The target is the Endospore appendages core domain-containing protein from Halobacillus yeomjeoni.

Target sequence: MSSCSANGSSDICGNFRLPCNSGLIDIFNIVGNKKKATGSITIFFDTGCSDHLQIVIEDSKNCQLVFTVNEGSTRTLVVDDFVKIQLSCPHCSNLKPCVGKYCLDYKLKAIKKEYYY

Starting nanobody, numbered sequentially along the chain: QVQLAETGGGLVQPGGARTLSCAASESIRSFALLGWYRQAPGKPRELVAEINRIDGTSYGDSLKGRFTISRDNAANTVNLQMNNLAPEDTALYYCNALRVRRRKIYHYWGQGTQVTVSS

Modelled complex:
Amino acid sequence: MSSCSANGSSDICGNFRLPCNSGLIDIFNIVGNKKKATGSITIFFDTGCSDHLQIVIEDSKNCQLVFTVNEGSTRTLVVDDFVKIQLSCPHCSNLKPCVGKYCLDYKLKAIKKEYYY
Amino acid sequence: QVQLAETGGGLVQPGGARTLSCAASESIRSFALLGWYRQAPGKPRELVAEINRIDGTSYGDSLKGRFTISRDNAANTVNLQMNNLAPEDTALYYCNALRVRRRKIYHYWGQGTQVTVSS
């Protein structure tokens, strides 16, 4: 059992404002390499220069999974293993920043190493 | 030097169906996201459909129910089945692939294939 196995849940909300064509912007990042998160990720894309926003979720094995959310819509993802959440507003014809809100409801758990017996 | 090649465009009668196919020069499994976009003259490019590594899909708001994206790993293609086509679906359709590497997004685009829905 890791030193962090008894962690409670966290509920974090925020706003984002991304320059158009900004590349990847972090909204959640676990500092260090010993913990991962499990829980729900809710993204509301209000408006911006693109008809969709890209959500990049990185797991504890450094793999990325990409989802989209259309302008004016909300998407909730239930994810078993995430250490980083990034947003990207893809390029389009105007310069309106991509804005919206996010909410995370998650628990931290220790990253276990694979062992051979 | 990722290359994407679209096929399957052409002239279609209203109410008709068509399948677009995109062949990639690299394994399509190497991309975080594969998709189709379209652009009609005088309009901005818009998302049609996307599919991720775990076959999660997303569609443009006006396109749900008529279009289906799928991946064929054996053929190394990503396909768009379009049904019940209407004149407003007339556009240049582009294949798109996205790779995330070391905190950077790399986009790759095909040259496009024209779909024209007549009269």

All structures and binding effects described here are computed predictions that experiments would have to confirm.

The first mutant is Y59L, in CDR2 of the nanobody, where the backbone of Y59 forms a hydrogen bond with target N70. Predicted affinity is lower, and the starting sequence remains the parent. L59 makes only marginal contact with N70. Since leucine has the same backbone groups, the tyrosine ring may matter indirectly, by holding this stretch of chain in position.

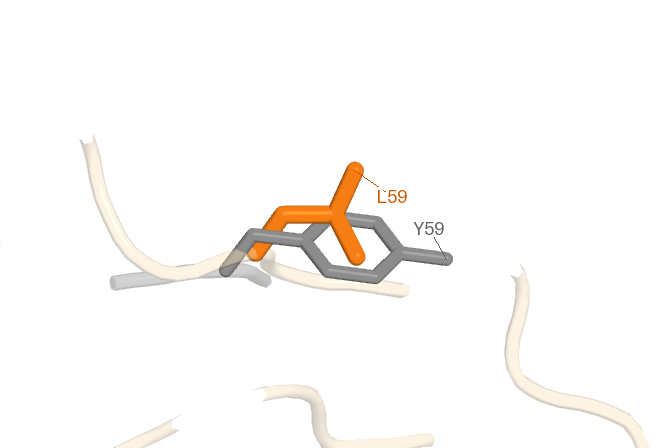
Y59L, with the old side chain in gray and the new one in orange; target residues, blue in these close-ups, are too distant to appear here. These views use one predicted model apiece and draw its polar contacts as dashes; the text follows the consensus of the predictions, so the two can differ.

G56T adds a side chain to a CDR2 glycine that has no consistent contact with the target. The mutant has higher predicted affinity and becomes the parent. T56 rests against target F67, so the gain probably comes from covering part of an aromatic surface that glycine cannot reach. Threonine may also make the loop less flexible.

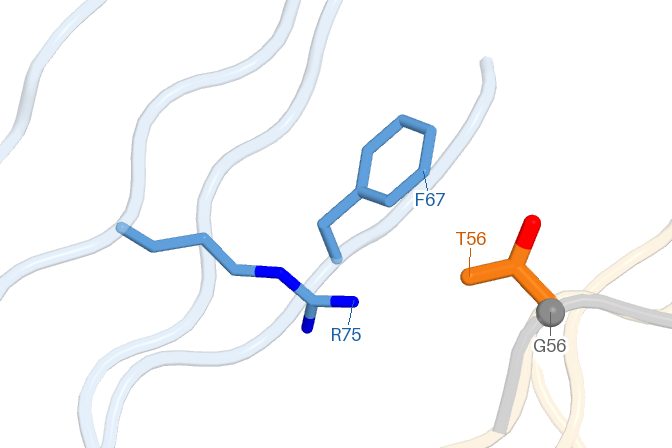
G56T beside target F67 and R75.

In CDR3, V100 packs against target V56 and Q64, and V100I lengthens it by one carbon. Predicted affinity is again higher, and the change is carried forward with G56T. I100 touches the same residues, which suggests that it fills the existing hydrophobic contact more completely.

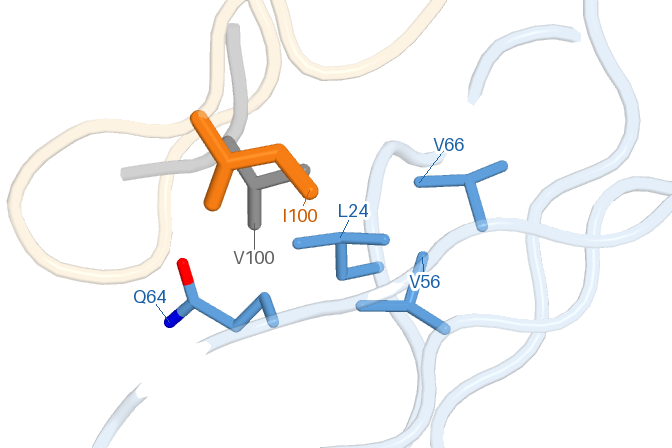
V100I with target L24, V56, Q64 and V66.

L33D puts a carboxylate in place of the CDR1 leucine that lies against target V66. This time predicted affinity is lower, and the parent keeps L33. D33 still touches V66, but a charged group pressed against valine probably sheds water without finding a polar partner. Farther away, nanobody Y37 and H107 lose their contacts with target H91.

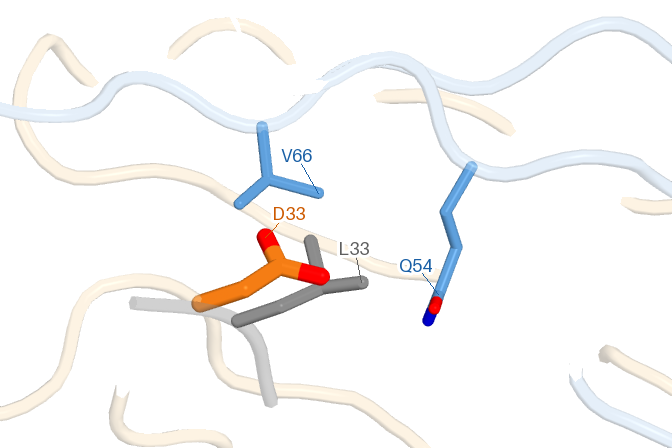
L33D near target Q54 and V66.

Nanobody S58, in CDR2, touches target T68 and forms a hydrogen bond with target R75. With S58N, predicted affinity is essentially unchanged, so serine stays. The asparagine bonds to T68 and N70 of the target instead, apparently trading one set of polar interactions for another of similar value.

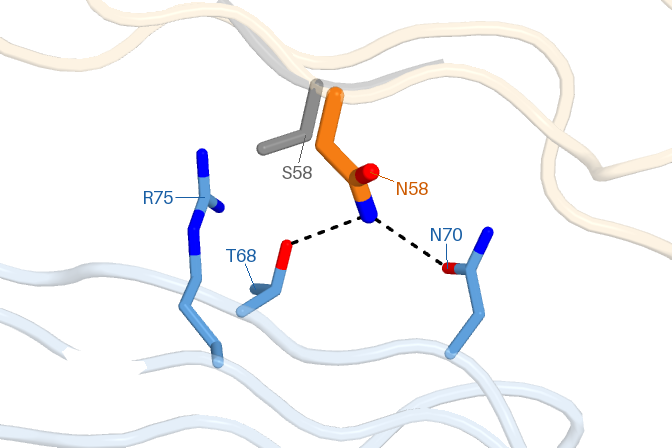
S58N among target T68, N70 and R75.

I100F brings an aromatic ring to the CDR3 site where isoleucine meets target V56 and Q64. Predicted affinity is much lower, and I100 is retained. F100 keeps both contacts and also reaches target V66, yet nanobody Y37 and H107 lose their interactions with target H91. The rigid ring may be too bulky to fit without shifting the nanobody. Touching more of the target does not guarantee a better fit.

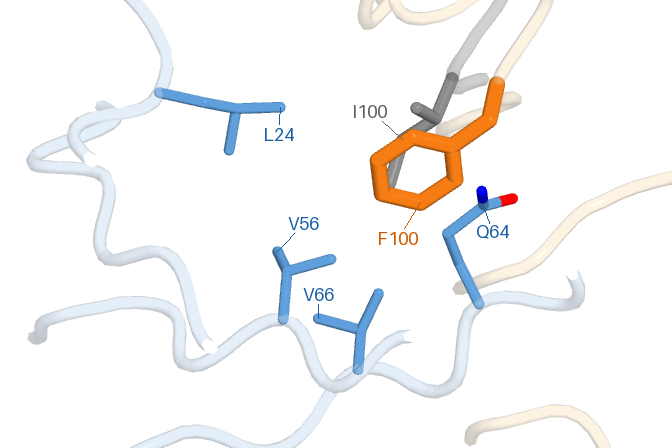
I100F with target L24, V56, Q64 and V66.

L33I exchanges the leucine that contacts target V66 for its isomer. Conservative as the change looks, predicted affinity is far lower, and leucine stays. I33 still packs against V66, and the small contact shifts elsewhere do not explain a loss this large. Isoleucine branches closer to the backbone, which could disturb local packing. Together with L33D, the result suggests that both the shape and the nonpolar character of leucine count.

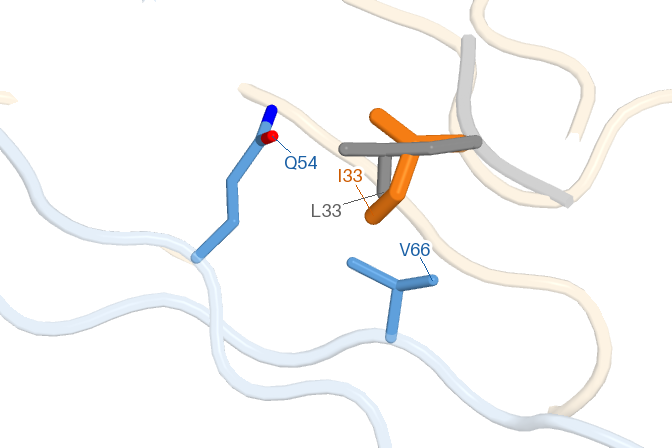
L33I near target Q54 and V66.

T57V replaces a hydroxyl with a methyl group on a CDR2 residue that only grazes target R75. Predicted affinity stays about level, and the change is not adopted. V57 is just as peripheral, so the target probably has little opportunity to distinguish these similarly shaped side chains.

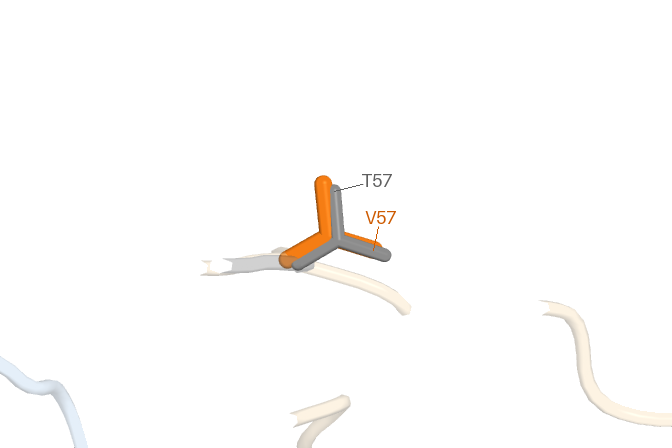
T57V, with no target residue near enough to be shown.

I105V shortens the CDR3 isoleucine that packs against L24, in a loop of the target. The mutant's predicted affinity is lower, leaving I105 in place. Valine still reaches L24 but presumably buries less nonpolar surface. As at position 100, one carbon makes a difference even though the contact partner is the same.

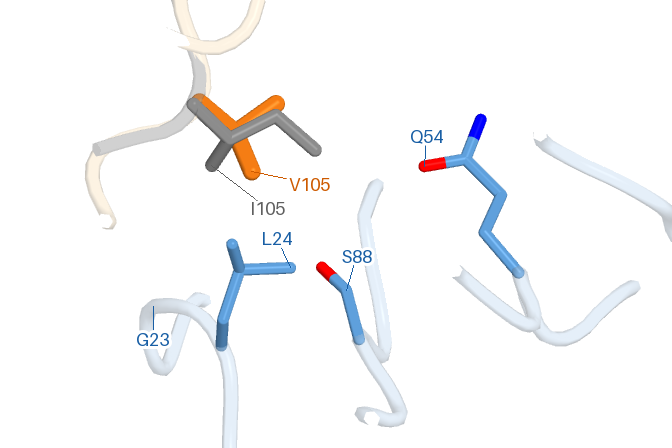
I105V with target G23, L24, Q54 and S88.

E50V removes a CDR2 glutamate that forms hydrogen bonds with target Q54 and T68. Predicted affinity is higher, and this mutant, which also carries G56T and V100I, becomes the parent. V50 scarcely touches T68. Nanobody S58 now bonds to that threonine, while nanobody Y37 loses a hydrogen bond to target H91. New packing does not account for the gain. A plausible explanation is that the glutamate's bonds to neutral partners did not repay the cost of partly burying its charge.

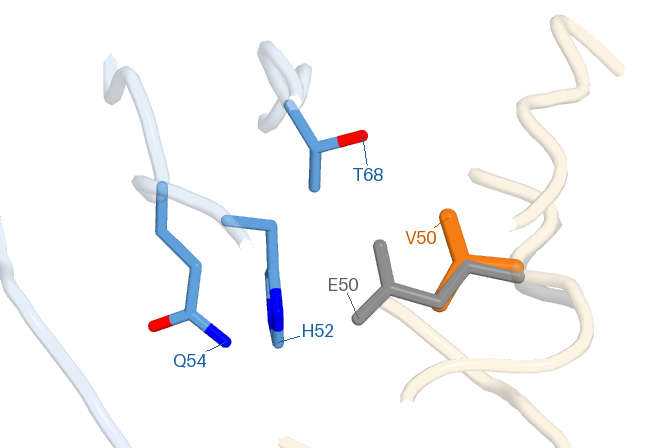
E50V facing target H52, Q54 and T68.

Nanobody I54, also in CDR2, sits against target L65, and I54Y replaces it with a larger aromatic residue. The result is a much lower predicted affinity, so the parent is unchanged. Y54 still contacts L65, but interactions rearrange across the interface. Nanobody R53 bonds to the backbone of target Q64, and nanobody R103 forms a salt bridge with target D26. Meanwhile, packing against target H91 and the bond from nanobody S58 to target R75 disappear. The ring may push the nanobody into a less favorable position.

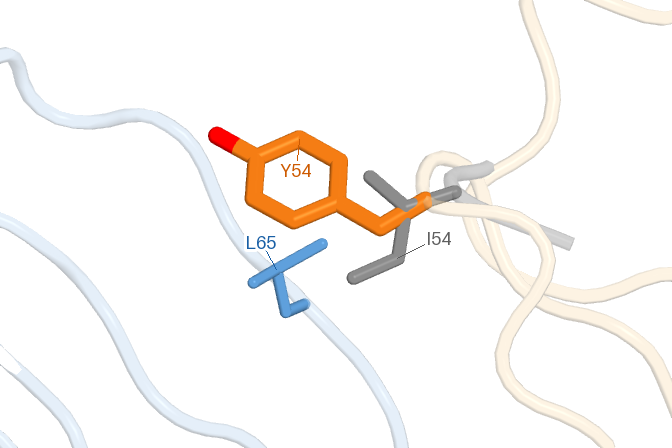
I54Y next to target L65.

I100L moves the branch point of the CDR3 side chain that contacts target V56 and Q64. There is little difference in predicted affinity, and isoleucine is kept. L100 packs against the same residues. With valine too small and phenylalanine apparently too large, this site seems to select for an aliphatic side chain of intermediate size, whichever way it branches.

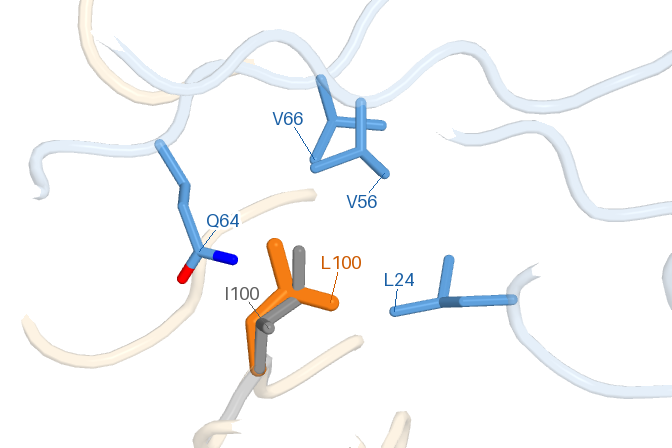
I100L with target L24, V56, Q64 and V66.

R103W changes a CDR3 arginine whose positive charge lies close to that of target K84. Predicted affinity is lower for the mutant, and R103 stays. Tryptophan removes the like-charge pairing but only brushes target L24, and nanobody H107 loses its packing against target H91. The large ring probably finds too little surface to bury. Arginine may also be more useful than its position beside K84 suggests, since it pairs with target D26 in the starting model.

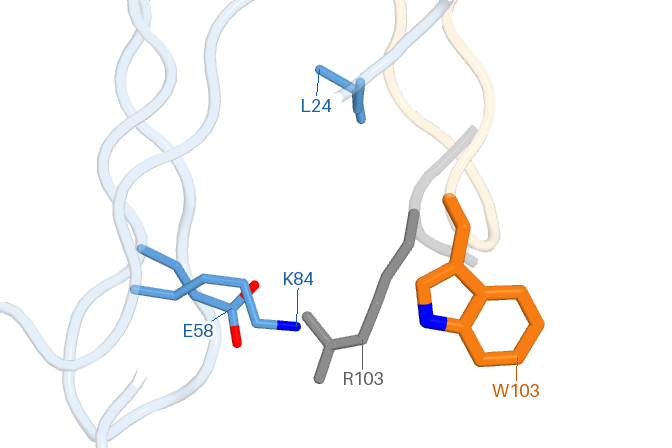
R103W near target L24, E58 and K84.

S58D introduces a negative charge where the CDR2 serine now forms hydrogen bonds with target T68 and R75. Predicted affinity hardly moves, and the parent keeps serine. D58 makes a salt bridge with R75, packs against T68, and bonds to both the side chain and the backbone of that threonine. The cost of stripping water from the carboxylate may cancel these gains. Serine, asparagine and aspartate thus serve about equally well here.

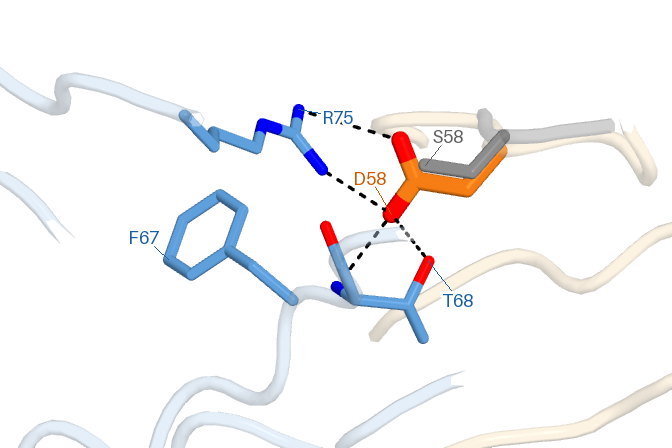
S58D with target F67, T68 and R75.

Nanobody N52, in CDR2, forms a hydrogen bond with the backbone of V66 in a target strand. N52D keeps its shape but turns the amide into a carboxylate. Predicted affinity is far lower, and the change is discarded. The mutant cannot be placed reliably on the target, so its contacts are uncertain. If asparagine donates its bond to a backbone carbonyl, aspartate would remove the donor and set a negative charge against that oxygen.

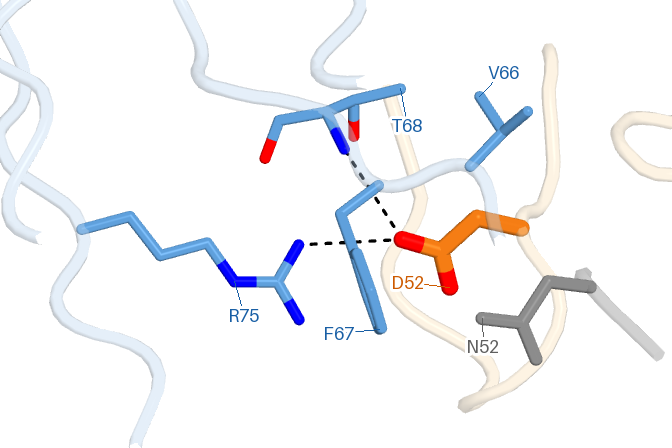
N52D with target V66, F67, T68 and R75.

N52L replaces the same asparagine, the partner of the target V66 backbone, with a nonpolar residue of similar size. Here too predicted affinity is much lower, and N52 is retained. Again, no dependable binding orientation emerges. Because a neutral substitute also fares poorly, charge alone cannot explain both results. The likely common cause is the loss of the amide and its hydrogen bond to the strand.

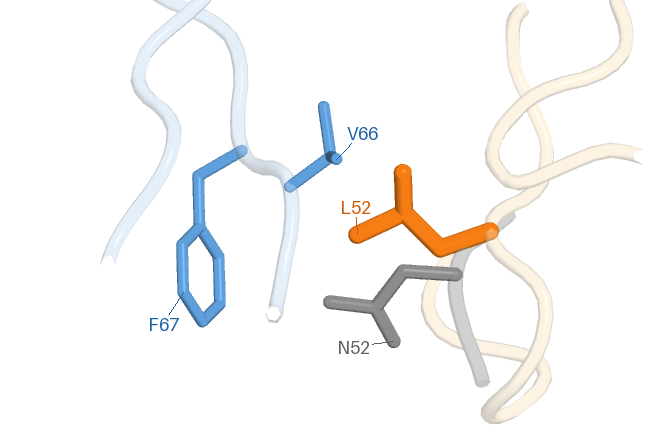
N52L beside target V66 and F67.

The best design is therefore E50V/G56T/V100I. Its predicted affinity is much higher than that of the starting nanobody, and its interface is modelled with confidence.

Final sequence: QVQLAETGGGLVQPGGARTLSCAASESIRSFALLGWYRQAPGKPRELVAVINRIDTTSYGDSLKGRFTISRDNAANTVNLQMNNLAPEDTALYYCNALRIRRRKIYHYWGQGTQVTVSS

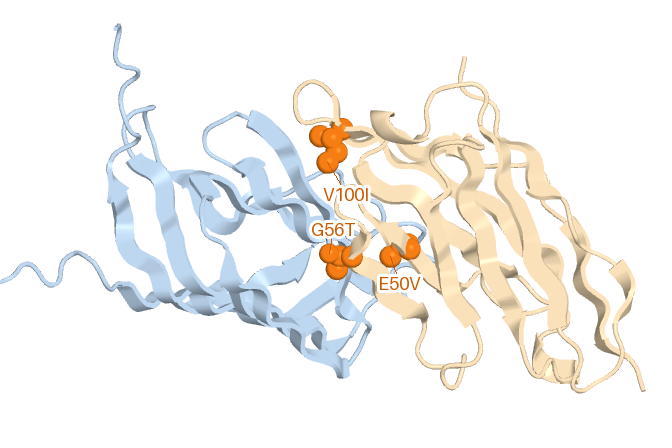
The final complex, with the target in pale blue, the nanobody in pale orange and the changed side chains as orange spheres.

Against this target, the predictions favor a nanobody that fits closely along the strand running from Q64 to N70. They favor asparagine at nanobody position 52 to bond with the backbone of target V66, surrounded by well-matched packing: L33 against target V66, I54 against target L65 and T56 against target F67. In CDR3, isoleucine or leucine at position 100 suits target V56 and Q64, and isoleucine at position 105 suits target L24.

Beside target T68 and R75, a small polar residue suffices at nanobody position 58, and position 57 accepts threonine or valine. Valine is preferred to glutamate at position 50, while Y59 and R103 are worth keeping over the substitutes tried. Nanobody framework residues Y37, L47, D61 and W109 also contact the target, at D51, H52, N70 and H91, but their contributions remain untested.

The changes to avoid, by these predictions, are loss of the amide at position 52, aromatic bulk at 54 or 100, a carboxylate at 33 or 50, isoleucine at 33, and shortening to valine at 100 or 105. Overall, the models reward side chains of the right size and shape more consistently than they reward additional polar contacts.